# Substitutions in an antibody Fv against a DUF1476 protein

The site on this DUF1476 domain-containing protein from Methylobacteriaceae posed a mixed chemical problem. Its helices and loops placed arginines, glutamates and a lysine right beside alanines, an isoleucine and a tryptophan. An antibody had to cover the nonpolar surface while leaving the charged groups either solvated or paired.

Target sequence: MTTTFDERERAAERRFVQEEEARFHARNRRNRLLATWACERMRLTGTAAEGYVMSFAEGAVVTNDETLIARLQSDLKAAGIEATVDRLRTEMTRCAALAQAERRVEVALDQGTFV

Starting Fv: VH: EVQLVESGGGLVQPGGSLRLSCAASGFTFKYYYMNWVRQAPGKGLEWVGEIGSKVLNYTTHYAESVKGRFTISRDDSKNSLYLQMNSLKTEDTAVYYCARMVIDLLDNGRLSYGLDPWGQGTTVTVSS VL: DIVMTQTPLSLSVTPGQPASISCKSSQSLVDKYGNKLLNWVLQKPGQSPQRLIYEVSKRDSGVPDRFSGSGSGTDFTLKISRVEAEDVGVYYCMQNVKGITFGQGTKLEIK

Here is the predicted structure of the unmutated complex.
Amino acid sequence: MTTTFDERERAAERRFVQEEEARFHARNRRNRLLATWACERMRLTGTAAEGYVMSFAEGAVVTNDETLIARLQSDLKAAGIEATVDRLRTEMTRCAALAQAERRVEVALDQGTFV
Amino acid sequence: EVQLVESGGGLVQPGGSLRLSCAASGFTFKYYYMNWVRQAPGKGLEWVGEIGSKVLNYTTHYAESVKGRFTISRDDSKNSLYLQMNSLKTEDTAVYYCARMVIDLLDNGRLSYGLDPWGQGTTVTVSS
Amino acid sequence: DIVMTQTPLSLSVTPGQPASISCKSSQSLVDKYGNKLLNWVLQKPGQSPQRLIYEVSKRDSGVPDRFSGSGSGTDFTLKISRVEAEDVGVYYCMQNVKGITFGQGTKLEIK
Repeated sequence: MTTTFDERERAAERRFVQEEEARFHARNRRNRLLATWACERMRLTGTAAEGYVMSFAEGAVVTNDETLIARLQSDLKAAGIEATVDRLRTEMTRCAALAQAERRVEVALDQGTFV
Repeated sequence: EVQLVESGGGLVQPGGSLRLSCAASGFTFKYYYMNWVRQAPGKGLEWVGEIGSKVLNYTTHYAESVKGRFTISRDDSKNSLYLQMNSLKTEDTAVYYCARMVIDLLDNGRLSYGLDPWGQGTTVTVSS
Repeated sequence: DIVMTQTPLSLSVTPGQPASISCKSSQSLVDKYGNKLLNWVLQKPGQSPQRLIYEVSKRDSGVPDRFSGSGSGTDFTLKISRVEAEDVGVYYCMQNVKGITFGQGTKLEIK
């Protein structure tokens, strides 16, 4: 009886934590996709590409999106690629949409056939 | 003004060696792929090879006709590109151009690549 | 190597008449990222080569609009709608998908 109210409050807290984790993972996935996209343009392959993606994603945890775009522009420029901030922001948005679509497919599969 | 100026051409005997230089100015040299292209007398353009920027660990690629005999290098502190030519053959007689690779991220998300600018060329003659 | 084949190798045109140059590649010039890596280069008499057209159809700065590039995949065309005396020279198509390869060149002359 008294536990019914407490159960709803705990469920709301679990949902909030799950939503925060999902946002964190989606942003991290977005950033890995963006770094991979950048590697393709810079012609990085193998361990160099893996290292760039890891470094970019780790650095992105502690930075805002505008600073991350500025870093990306600088990295591309050091590889001889001229890119505008607006073009890079567009690509980040595309990567975010892809990360979100992957998340929705994963949720549907977990709740459908395998639940 | 963006400029490339080649030097070091001359007359050399078959089997000899020669080193060409390309002096760059008017742009941030260290960021760009650089290329060597040659043109034999009365003939068309033939790519010799490329060298990447520091980000690509200065990776080089060569046309098959020069592989193993020619070495491309660069010194970013001197804004200079080099072509070391060894075991020269009469077929290597040509005007040698250096050219900058320009890469732009286009509005449609594609990259454009192009050689711009080209230097004035330096003449190498391989003859007995 | 990707082979670039130009036709014709020589072209003699009356001033004011159109000219058309074909370039065929042995492989697609669209890379796995969708980049279209076909350029046209012009070498005027006694001069160094210069970029004319990039990404198949985009004119470099200062190139008159009478020049147009078109094509896709392996077949490309450079057209000059009305040839002028200043257009004489040798035209090369160029690929950058795998190394760099030039066509044989097309020499444009005025009749």

All the complexes described here were modeled, and every binding outcome is a prediction drawn from them rather than a measurement. Numbering runs sequentially along each chain and follows no antibody scheme. Antibody residues are marked VH or VL.

In the starting model, VH I103 and VH L105 of CDR-H3 both made main-chain hydrogen bonds with target E82, and VH L111 lay against target R41. CDR-H1 and CDR-H2 met the target around K77 to G80, while CDR-L1 reached target E40. Each mutant was compared with its parent, meaning the best design up to that point.

## VH Y113→K

VH Y113, in CDR-H3, rested against target R43. With lysine there, predicted binding dropped sharply, and the complex could no longer be modeled reliably. An aromatic ring is a good partner for an arginine, so the likely problem was that lysine removed this surface and brought a positive charge in its place.

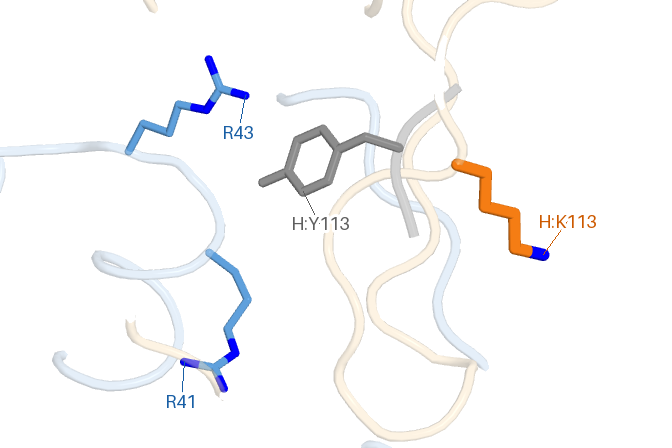
VH Y113→K overlaid on the parent's pose near target R41 and R43, with the old side chain in gray, the new one in orange and target residues in blue. In every panel, a dashed line is a polar contact in that particular model; the discussion ignores those that don't recur across predictions.

## VH I103→L

VH I103 set its side chain against target I81 while its backbone paired with that of target E82. I read the prediction for leucine as a heavy loss for binding. No dependable pose emerged. The two residues are isomers, which suggested that shape mattered: the β-branch of isoleucine may have both fitted target I81 and favored an extended backbone.

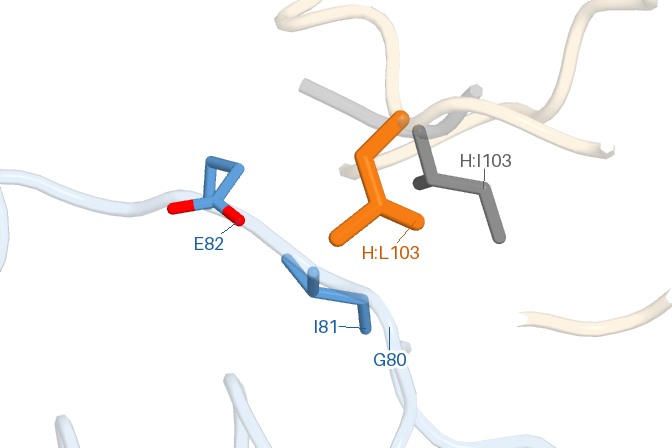
VH I103→L overlaid on the parent's pose, with target G80, I81 and E82.

## VH I103→N

Here asparagine replaced the same isoleucine beside target I81. Computed binding was far weaker than the parent's, and the placement of the antibody became uncertain. Asparagine also lacks a β-branch, and its amide would probably have paid a desolvation cost against a hydrocarbon neighbor.

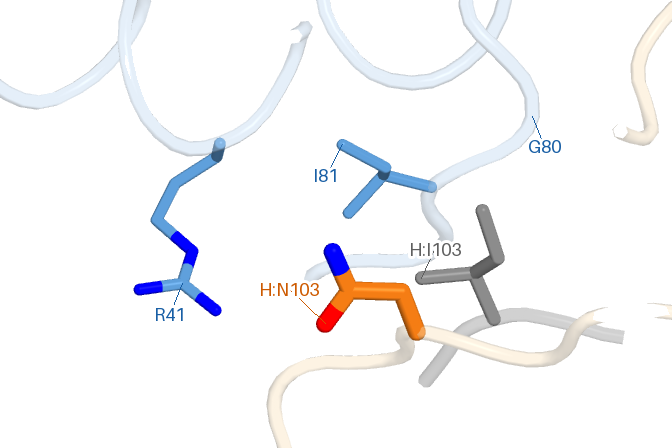
VH I103→N, with target R41, G80 and I81.

## VH Y33→M + VH I103→N

This mutant combined the asparagine next to target I81 with methionine at VH Y33, a CDR-H1 residue that only grazed target R43 and A79. The pair severely compromised predicted affinity and gave no trustworthy complex. Since the asparagine alone had been very damaging, I could say only that methionine did not rescue it.

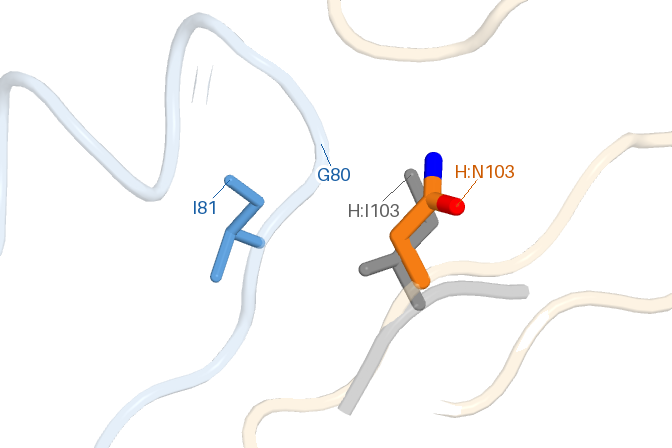
The VH I103→N substitution of the double mutant, with target G80 and I81.

## VH L106→Y

VH L106, in CDR-H3, made only glancing contact with target R87. Given a tyrosine, modeled binding fell steeply, and the antibody found no convincing position. So light a contact did not explain the result, although the larger ring might have disturbed the conformation of the loop.

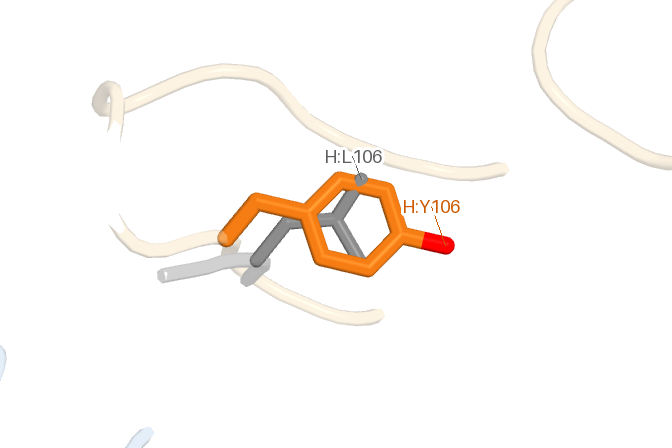
VH L106→Y, with no target residue near enough to be drawn.

## VH Y33→F

This substitution removed just the hydroxyl from VH Y33, at the fringe of target R43 and A79. As I saw it, the prediction was a plain loss for binding. The pose was too uncertain to show new contacts. A polar group may be useful at this position, but the parent's sparse contacts did not establish that.

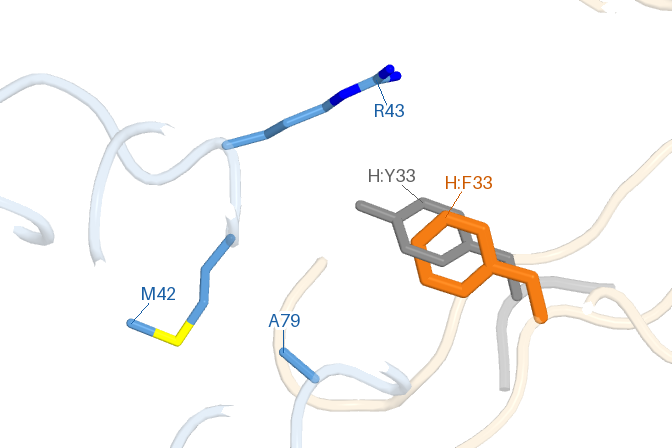
VH Y33→F, with target M42, R43 and A79.

## VH G109→E

VH G109, in CDR-H3, brushed target R41 and R87. Relative to the parent, the glutamate mutant was predicted to bind much more weakly. It yielded no reliable pose, despite the apparent appeal of an acid near two arginines. Glycine permits backbone angles and close approaches that other residues do not, and I suspected the loop needed one of these.

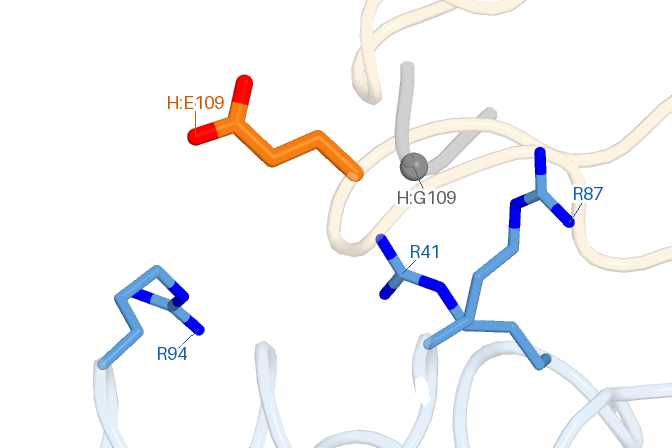
VH G109→E, with target R41, R87 and R94.

## VH S53→Q

VH S53, in CDR-H2, sat just within reach of target A78 and A79. Glutamine cut the expected affinity drastically and left the binding mode unresolved. Alanines let a partner come close to the target's backbone, so there may have been no room for a longer side chain.

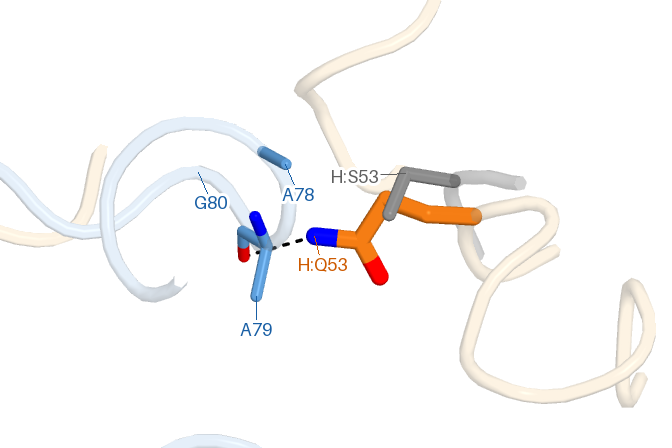
VH S53→Q, with target A78, A79 and G80.

## VH D104→E

VH D104 lay between the two CDR-H3 residues that bonded to target E82, and itself made only marginal contact with that glutamate. With the side chain one methylene longer, predicted binding rose, and this mutant became the parent. VH E104 still only skimmed target E82, so that contact did not account for the gain. Perhaps the added reach let the two carboxylates avoid each other more easily.

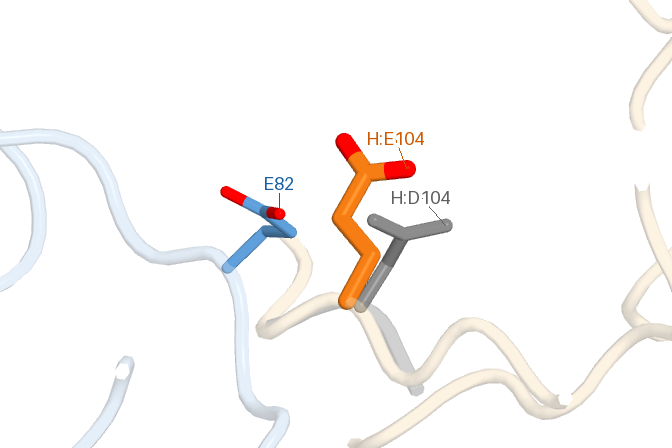
VH D104→E, with target E82.

## VH L105→I

VH L105 nestled against target W37, A83 and R87, with its main chain bonded to target E82. I took the computed result for isoleucine as a loss for binding.

The isoleucine kept those interactions and added target R41, L76 and I81, while VH E104 settled against target E82. However, the hydrogen bond that the parent made from the VH L106 backbone to target R87 disappeared. Branching at the β-carbon may have shifted the loop, and touching more residues evidently did not mean fitting better.

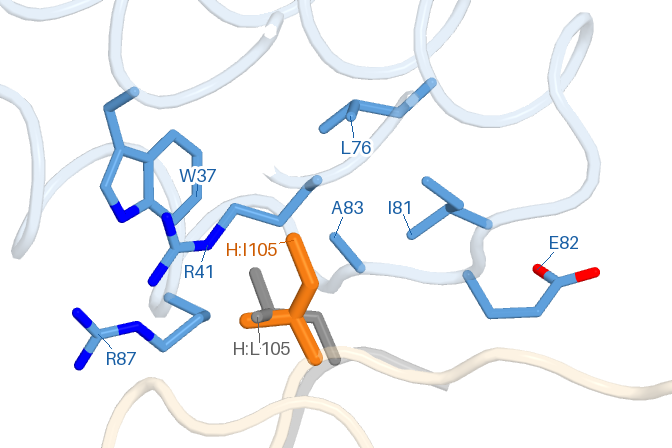
VH L105→I, with target W37, R41, L76, I81, E82, A83 and R87.

## VH Y32→F + VH V55→P

VH Y32, in CDR-H1, formed a hydrogen bond to target E82, and VH V55, in CDR-H2, covered target A78 and A79. The double mutant came out far below the parent in predicted binding, without a credible pose. Phenylalanine has no hydroxyl to donate, and proline could have reshaped CDR-H2. Either might have been responsible, as neither was tested alone.

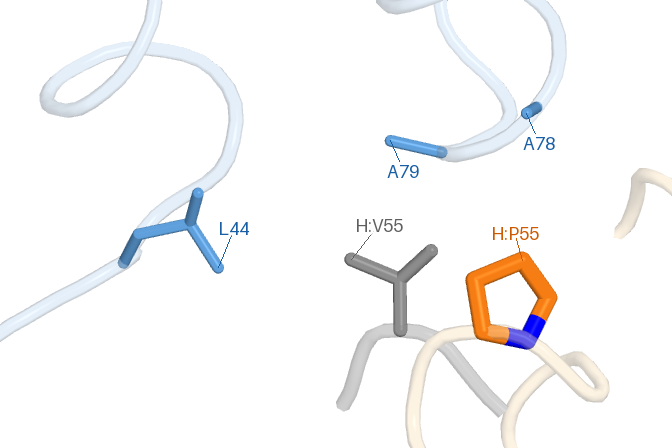
The VH V55→P substitution of the double mutant, with target L44, A78 and A79.

## VH Y31→L

VH Y31, in CDR-H1, lay across target K77 and A78 and shared a main-chain hydrogen bond with target G80. Leucine badly compromised the modeled affinity, and the complex was no longer well defined. It could in principle have kept the backbone bond, so I inferred that the tyrosine side chain mattered, probably as a broad, flat cover for the end of the helix.

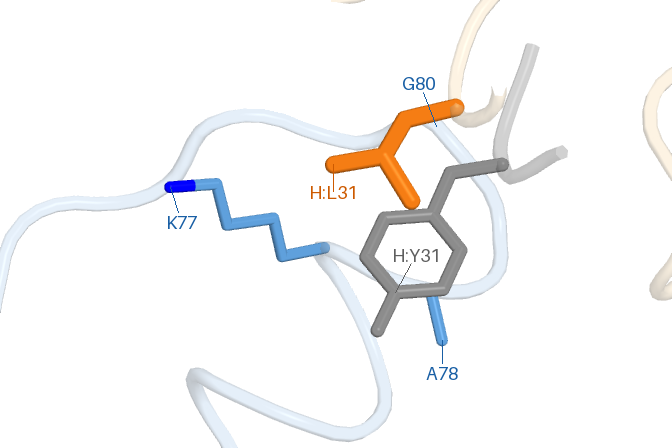
VH Y31→L, with target K77, A78 and G80.

## VH L105→V + VL Y33→F

This mutant shortened VH L105, which contacted target W37, A83 and R87, and took the hydroxyl from VL Y33 in CDR-L1, which in this parent scarcely reached target E40. With both substitutions, predicted binding dropped.

The valine retained target W37, A83 and the bond to E82, but met target R87 through a backbone hydrogen bond instead of packing. VL F33 leaned on target E40. VH E104 and VH D107 gained salt bridges to target R87, while VH L106 lost its backbone bond to it. The result fitted the idea that β-branching is unwelcome at VH 105, though the VL substitution could have contributed.

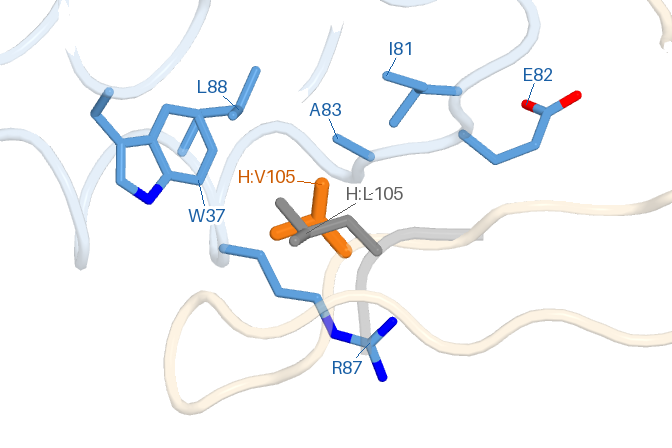
The VH L105→V substitution of the double mutant, with target W37, I81, E82, A83, R87 and L88.

## VH K30→S + VH Y33→R

In this parent, neither VH K30 nor VH Y33 of CDR-H1 held a persistent contact with the target. To my eye, the prediction for the pair was a gain for binding, and both were carried forward alongside VH E104.

VH S30 made no lasting contact, but VH R33 lay against target R43, and VH Y32 picked up target G80. Arginines can stack their flat guanidinium groups despite having like charges, which may have happened here. Removing the lysine could also have offset the added charge, so I could not credit either substitution alone.

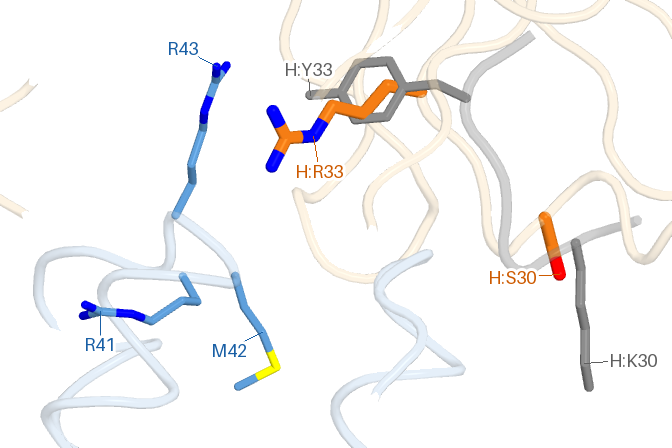
VH K30→S + VH Y33→R, with target R41, M42 and R43.

## VL Y33→L

In the new parent, VL Y33 rested on target E40. With leucine, computed binding improved, and this mutant took over as the parent.

VL L33 contacted both target E40 and R41, plausibly because it fitted their aliphatic stems better than a rigid ring did. The backbone hydrogen bond to target R87 also passed from VH L106 to VH D107, so the VH L106 bond was not indispensable in itself.

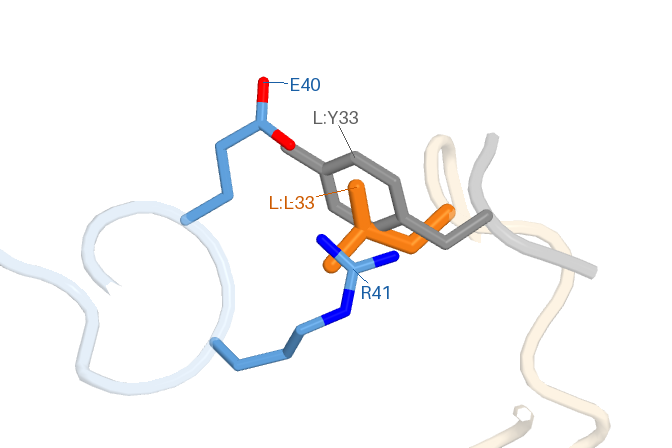
VL Y33→L, with target E40 and R41.

## VL L33→G

Glycine here removed the side chain with which VL L33 met target E40 and R41. The substitution lowered predicted affinity, so the leucine stayed. VL G33 kept no stable contact with the target, which supported a role for leucine's packing, although a more flexible loop may also have carried a cost.

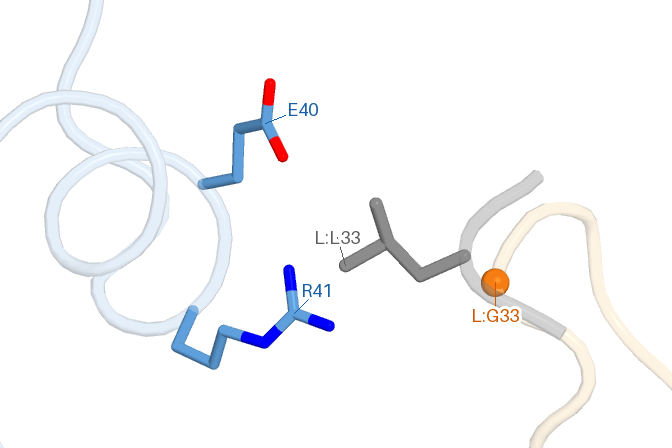
VL L33→G, with target E40 and R41.

## The resulting Fv and what the predictions favor

The best design carried VH K30→S + VH Y33→R + VH D104→E + VL Y33→L. It was predicted to bind far better than the starting Fv, and its interface was modeled with confidence.

Final Fv: VH: EVQLVESGGGLVQPGGSLRLSCAASGFTFSYYRMNWVRQAPGKGLEWVGEIGSKVLNYTTHYAESVKGRFTISRDDSKNSLYLQMNSLKTEDTAVYYCARMVIELLDNGRLSYGLDPWGQGTTVTVSS VL: DIVMTQTPLSLSVTPGQPASISCKSSQSLVDKLGNKLLNWVLQKPGQSPQRLIYEVSKRDSGVPDRFSGSGSGTDFTLKISRVEAEDVGVYYCMQNVKGITFGQGTKLEIK

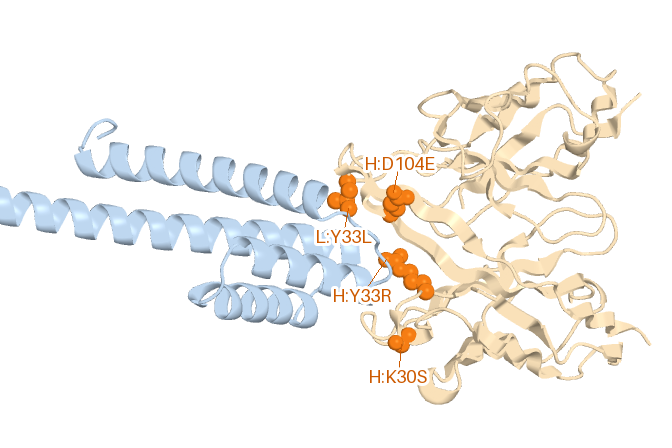
The whole final complex, with the target in pale blue, the antibody in pale orange and the side chains that differ from the start as orange spheres.

The predictions favored a CDR-H3 that paired its backbone with target E82 through two precisely shaped hydrophobic residues: isoleucine at VH 103 against target I81, and leucine at VH 105 against target W37, A83 and R87. Neither tolerated a swap to the other isomer. Between them, glutamate was preferred to aspartate.

Around that core, the models favored tyrosine at VH 31 over target K77 and A78, and leucine at VL 33 against target E40 and R41. Arginine at VH 33 suited target R43, at least in company with serine at VH 30. Further nonpolar cover came from VH V55 on target L44 and A79, VH L56 on target R43 and VH L111 on target R41.

The predictions argued against long side chains at VH S53 and VH G109, tyrosine at VH 106, lysine at VH 113, phenylalanine at VH 33, glycine at VL 33, and VH Y32→F combined with VH V55→P. They also cautioned against choosing residues by charge or by extra contacts alone, since side-chain shape and loop geometry appeared to be the better guides at this site.